The target was UPF0102 protein COLSTE_01616, from Collinsella.

Target sequence: MGADKNRKRVGEILDRAMEGEPELLDARHVEEMPPKVLGALGEELAARYLESRGYEIVERNYRCCEGEADLVVYDPSSEEVVLVEVKARRGHEADCYPEEAVSRSKRRRYRRIAHQFIADHYPCPSIRFDVIAVSFDTVSVGEIRHLYGAFDWEAGQ

Starting minibinder sequence: MSFLEKLEKYFNAFVAKDGDKIFIFVPKSKAEAVKKELKEKKKNALLFFVDDEPLTPEEAIEEVKKR

The two are predicted to dock like this:
Amino acid sequence: MGADKNRKRVGEILDRAMEGEPELLDARHVEEMPPKVLGALGEELAARYLESRGYEIVERNYRCCEGEADLVVYDPSSEEVVLVEVKARRGHEADCYPEEAVSRSKRRRYRRIAHQFIADHYPCPSIRFDVIAVSFDTVSVGEIRHLYGAFDWEAGQ
Amino acid sequence: MSFLEKLEKYFNAFVAKDGDKIFIFVPKSKAEAVKKELKEKKKNALLFFVDDEPLTPEEAIEEVKKR
């Protein structure tokens, strides 16, 4: 229920920004978005970015008993399934994203999510974990940063 | 040559479409050149700046430290 509402709001925001109101994606307007709307906006932008780079969207908002992944995509160039965490931030470039993305406890949680995904979709290609950071600031439309291979999945086998 | 073809060919942009919506991802190394070329809005299109290549977590940390 709430995901459909937030997705609809994101669609409306994007339509207006494209039709002549690009300031709707400026940091000031992003500052005022409800957190769930900002999250949905970030996920939509990340999905469009990954598609533009040749990835296939497999699933959005994968949930299991171990947690959740914002996007699940397939990278045909590496033949990997990629679990993607999306971080949407206001008024900052991604200065804290790398450390947050690679914490030991977070990597362990994501490994457990990956194992559950494999169990649910066997046989499954190799799995990679990526982070996509979406940021907005006062002087530009937006910035997307793609952190490739946020953890070594093989090291924790 | 169309606007999108120009962006892809001359500015190494990546494009995704979702119905009428067009999402254009321009490498940061080309950002200033693209800004100079653009003189009017493109209906149903948005531009975003991206790193020229995806970063490893180590590379991203290094970039943060430089700031």

None of these binders was made or assayed, so every structure and binding effect is a computed prediction.

The first mutant changed the binder's F to I at position 14 and D to P at position 18. Predicted binding was greatly reduced, and the starting design stayed. F14, on the first strand, had touched the target's S52 and R53, whereas isoleucine reached only S52. The binder's A16 also lost its contacts. Proline can distort a strand, so either swap could have been responsible.

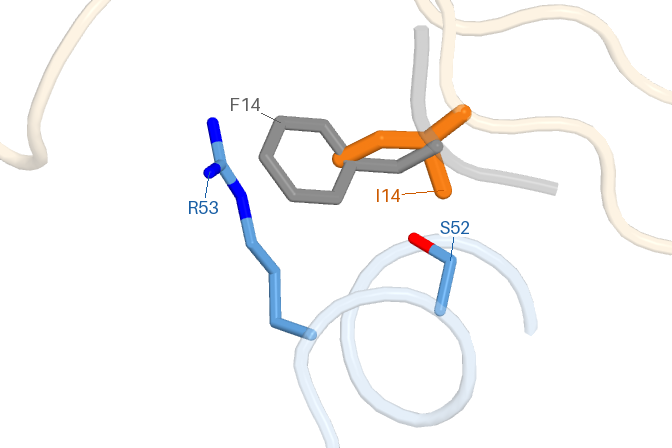
F to I at binder position 14, with the old side chain gray, the new one orange, and target S52 and R53 blue. These views use one predicted model apiece and draw its polar contacts as dashes; some don't hold up in repeat predictions, and the text doesn't count them.

Next came P to I at position 57 and I to G at position 61, both in the binder's third helix. Predicted binding was essentially unchanged, and neither was kept. Isoleucine at 57 traded the target's G149 and A150 for P98, which position 61 no longer touched, perhaps offsetting that loss.

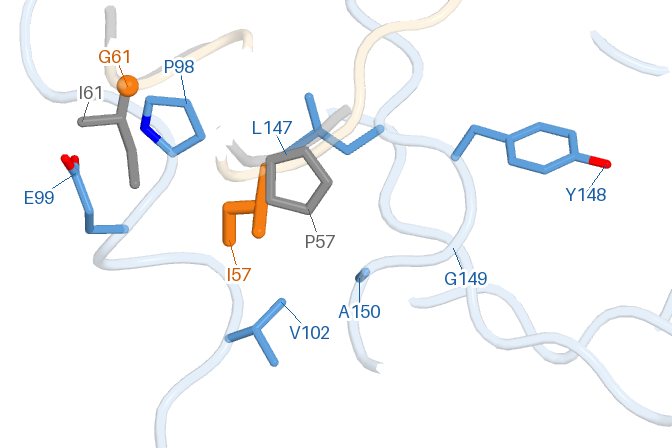
P to I at 57 and I to G at 61, with target residues including P98, V102 and A150.

Swapping A to W at position 16 and I to L at position 22 improved predicted binding, and this became the best design so far. Alanine had rested against the target's R48 and S52. Tryptophan kept R48 and both touched and hydrogen-bonded to E51, a good use of a broad ring with a hydrogen-bond donor. Position 22 only grazed target M18 either way, making tryptophan the likelier contributor.

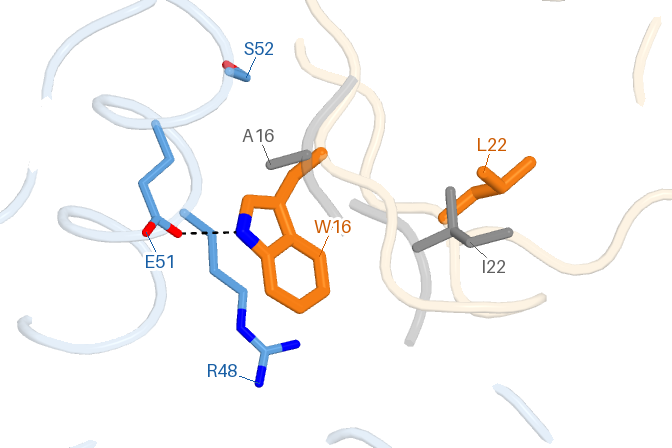
A to W at 16 and I to L at 22, with target R48, E51 and S52.

A mutant with N to I at position 44 and E to I at position 58 was expected to hurt binding, and was dropped. The loop residue at 44 lost its faint touch on target M18, while I58 merely brushed target V102. The binder shifted and its W16 let go of target E51, though these marginal contacts did not explain why.

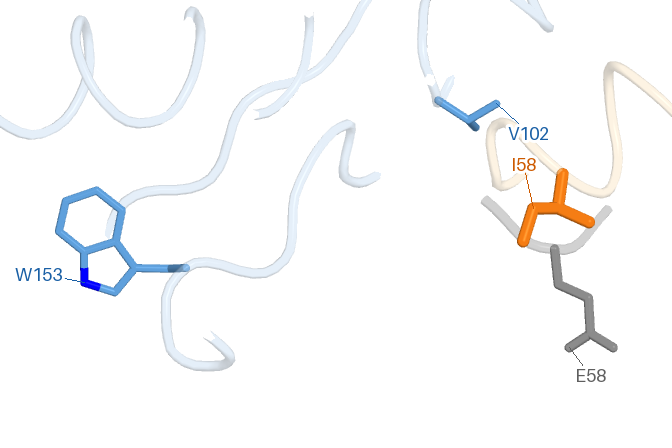
E to I at 58, with target V102 and W153.

With P to N at position 57 and A to L at position 60, predicted binding stayed about level, so the best design so far stood. Leucine reached the target's Y97 and L147, while asparagine gave up G149. Extra hydrophobic contact from this helix brought no evident net gain.

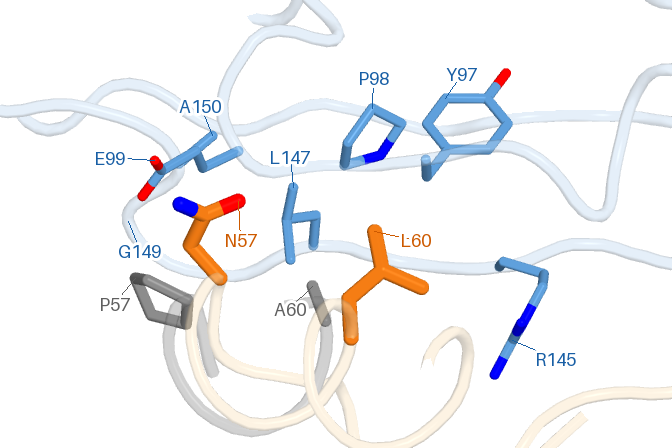
P to N at 57 and A to L at 60, with target residues including Y97, L147 and G149.

The next mutant combined F to M at position 23, F to Q at position 48 and P to L at position 57. Predicted binding fell sharply, and it was discarded. No reliable bound arrangement emerged. Binder F23 had covered the target's L14, M18, L45 and R48, and binder F48 had touched L45 and G142. Disturbing both hydrophobic strand positions was a plausible cause.

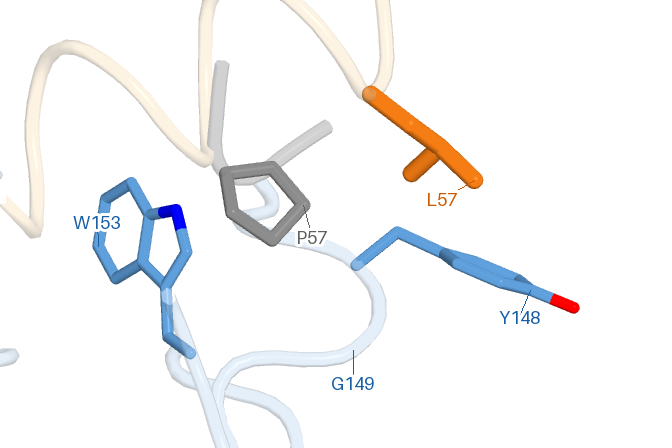
P to L at 57, laid onto the earlier design's pose, with target Y148, G149 and W153.

Then came F to I at position 23, N to D at position 44 and F to E at position 48. These were expected to hurt badly and were not kept. Again the binder could not be placed with confidence. Burying a charge against target L45, where binder F48 had sat, would be costly, although the swaps could not be separated.

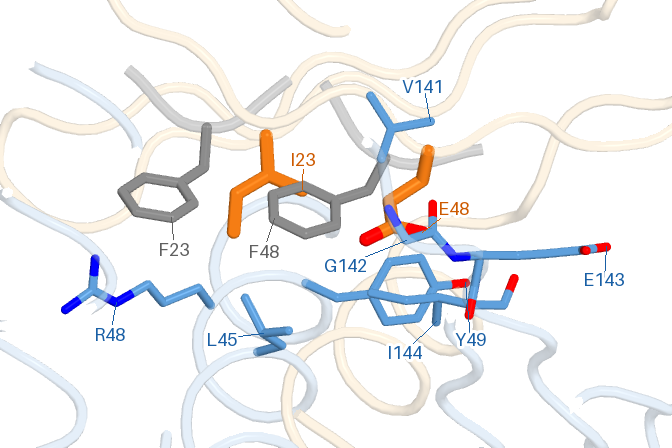
F to E at 48 and F to I at 23, laid onto the earlier pose, with target residues including L45, R48 and I144.

For F to N at position 23 with E to A at position 63, predicted binding was much reduced, and the mutant was set aside. Asparagine held none of the ring's contacts with target L14, M18, L45 and R48, while position 63 still just skimmed target R145. A small polar side chain apparently suited this largely hydrophobic patch poorly.

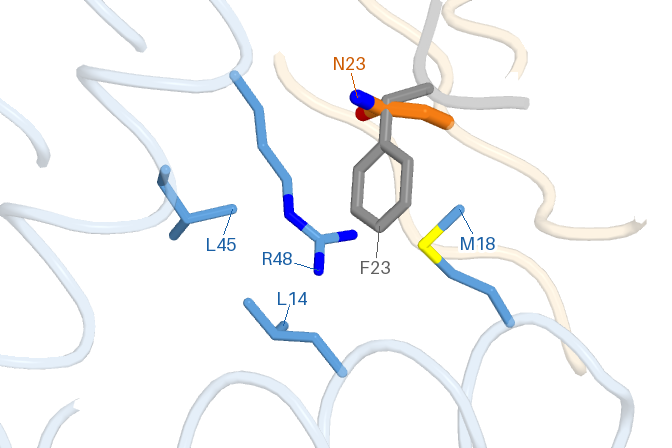
F to N at 23, with target L14, M18, L45 and R48.

Changing F to A at position 14 and P to L at position 54 reduced predicted binding, so neither carried forward. Alanine still touched target S52 and R53, but leucine exchanged target H146 for Y49. The binder moved, and its L55 lost backbone hydrogen bonds to target H146 and Y148. Proline's rigidity may have held that loop in register.

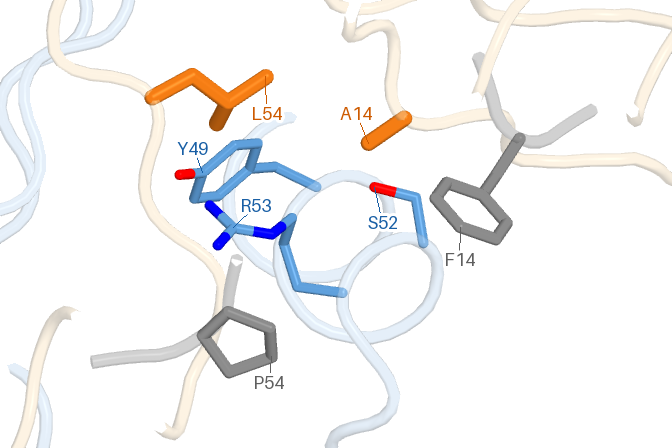
P to L at 54 and F to A at 14, with the old binder laid onto the new pose, beside target Y49, S52 and R53.

Another mutant carried F to S at position 49, D to Y at position 51 and P to I at position 54. It was expected to hurt, and was rejected. Serine preserved the backbone pairing with target G142 and I144 but lost the ring's contacts with V141 and E143. Tyrosine gained a backbone bond to I144 yet gave up the salt bridge to R145, and isoleucine traded target R53 for Y148. Backbone pairing apparently could not make up for the side-chain losses.

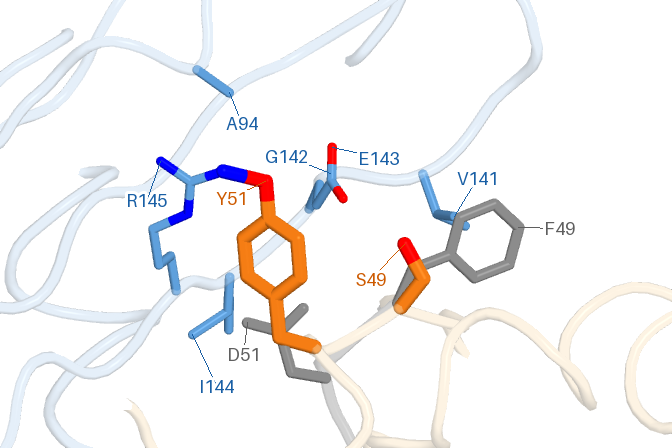
F to S at 49 and D to Y at 51, with target residues including V141, E143 and R145.

Pairing F to I at position 23 with V to Q at position 64 was expected to help, and gave the new best design so far. Isoleucine kept only target M18 and R48, but the binder's W16 now reached M18 and its K21 packed against D15 and E19. Glutamine touched target Y97 where valine had touched E99. A compact hydrophobe at 23 may have let its neighbors settle closer. It also suggested that this isoleucine alone had not caused the earlier loss.

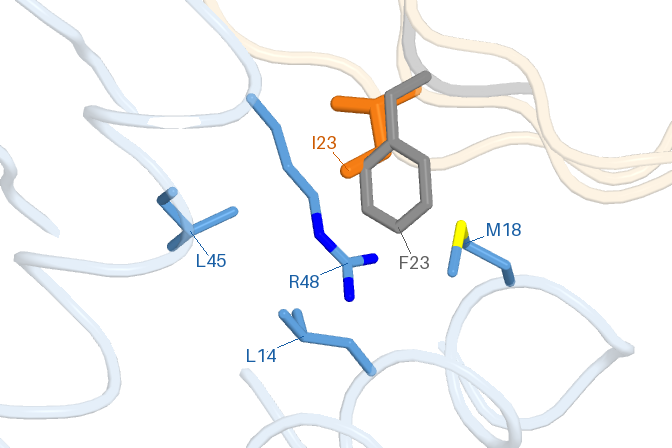
F to I at 23, with target L14, M18, L45 and R48.

After W to Q at position 16 and V to W at position 50, predicted binding dropped steeply, and both swaps were abandoned. Glutamine hydrogen-bonded to target R48 but lost M18 and the bond to E51. Tryptophan at 50 added target R53 and I144 to valine's contact with Y49. Losing the ring at 16 probably mattered, though bulk at 50 may also have hurt.

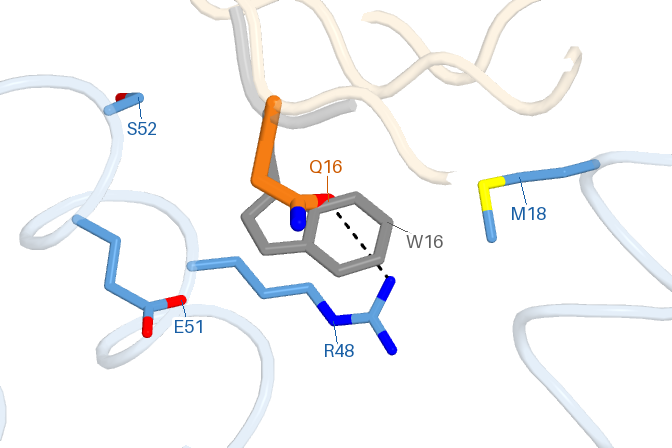
W to Q at 16, with target M18, R48, E51 and S52.

The following mutant had F to I at position 48, E to R at position 53 and R to H at position 67. Predicted binding was improved, making it the best design so far. Isoleucine retained target L45, G142, E143 and I144, losing only F136, so unlike glutamine or glutamate it kept this site hydrophobic. Neither of the other new residues held a steady contact, and position 67 lost a salt bridge to target D95. Binder W16 regained packing against target E51, but the source of the gain remained unclear.

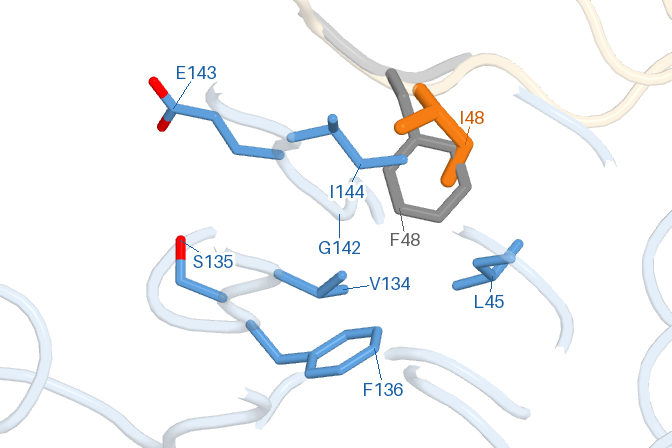
F to I at 48, with target residues including L45, F136 and I144.

Swapping K to H at position 21 and V to I at position 50 was expected to hurt, and neither was retained. Lysine had lain along target D15, M18 and E19, forming a salt bridge with D15. Histidine, shorter and mostly neutral, touched only G11. Position 50 kept target Y49, pointing to the lost lysine as the likelier cause.

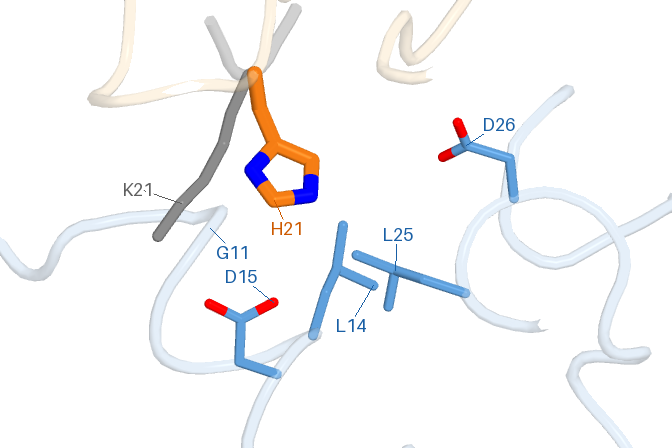
K to H at 21, with the old binder laid onto the new pose, beside target residues including G11, L14 and D15.

Predicted binding was about the same with L to Y at position 22 and L to M at position 55, so the best design so far remained. Position 22 still hardly met the target. Position 55 bonded to target H146 and Y148 through its backbone, which methionine supplied equally well.

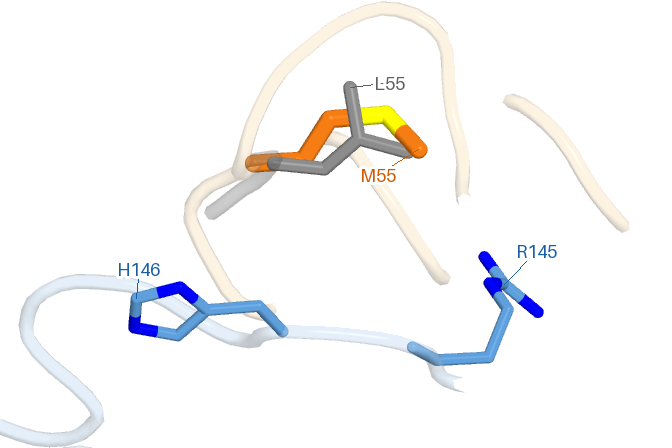
L to M at 55, with target R145 and H146.

A mutant with F to I at position 25 and P to I at position 54 showed greatly reduced predicted binding and was dropped. Binder F25 had spanned the target's R48, Y49, S52 and I144, bridging a helix and a strand. Isoleucine reached only Y49. Position 54 again traded target R53 for Y148, and binder W16 lost its bond to target E51.

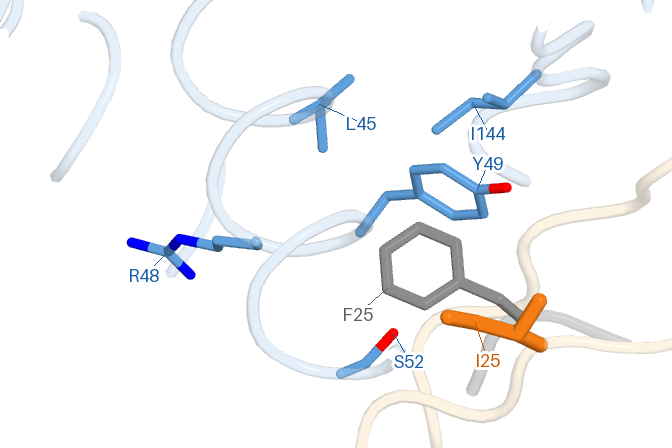
F to I at 25, with target L45, R48, Y49, S52 and I144.

Changing F to H at position 25 and D to E at position 51 was expected to hurt severely, and was not adopted. Histidine kept target R48 and Y49 but missed S52 and I144, while glutamate lost the salt bridge to R145, and the binder shifted. Both replacements at 25 suggested a need for phenylalanine's large hydrophobic ring, though neither was tried alone.

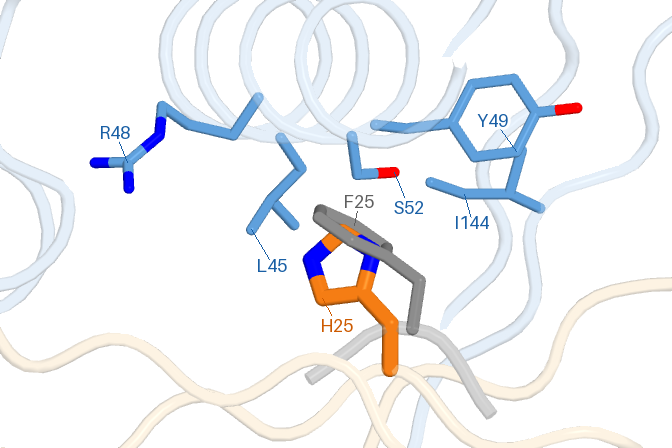
F to H at 25, with target L45, R48, Y49, S52 and I144.

The best design overall carried W16, L22, I23, I48, R53, H67 and Q64. Its predicted binding was far better than the start's, with a confidently modelled interface.

Final sequence: MSFLEKLEKYFNAFVWKDGDKLIIFVPKSKAEAVKKELKEKKKNALLIFVDDRPLTPEEAIEEQKKH

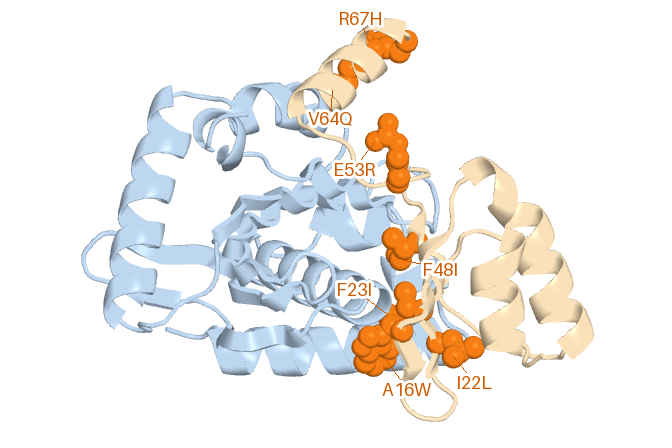
The final complex, with the target pale blue, the binder pale orange and the changed side chains as orange spheres.

For this target, the predictions favored aromatic rings on the binder's strands: F25 bridging target Y49 and I144, W16 lying on R48 and bonding to E51, and probably F14 against S52 and R53. They favored compact hydrophobes at binder positions 23 and 48, facing target M18 and L45 respectively. Backbone hydrogen bonds from binder F49 and L55 ran along the target from G142 to Y148, with the F49 ring and P54 apparently worth keeping. Complementary charges completed the picture, with binder K21 meeting target D15 and binder D51 meeting target R145.

Binder positions 22, 57, 60 and 61 looked more forgiving. The predictions argued against polar residues at 23 or 48, smaller side chains at 16 or 25, and breaking those two salt bridges, although each lesson came from swaps made in combination.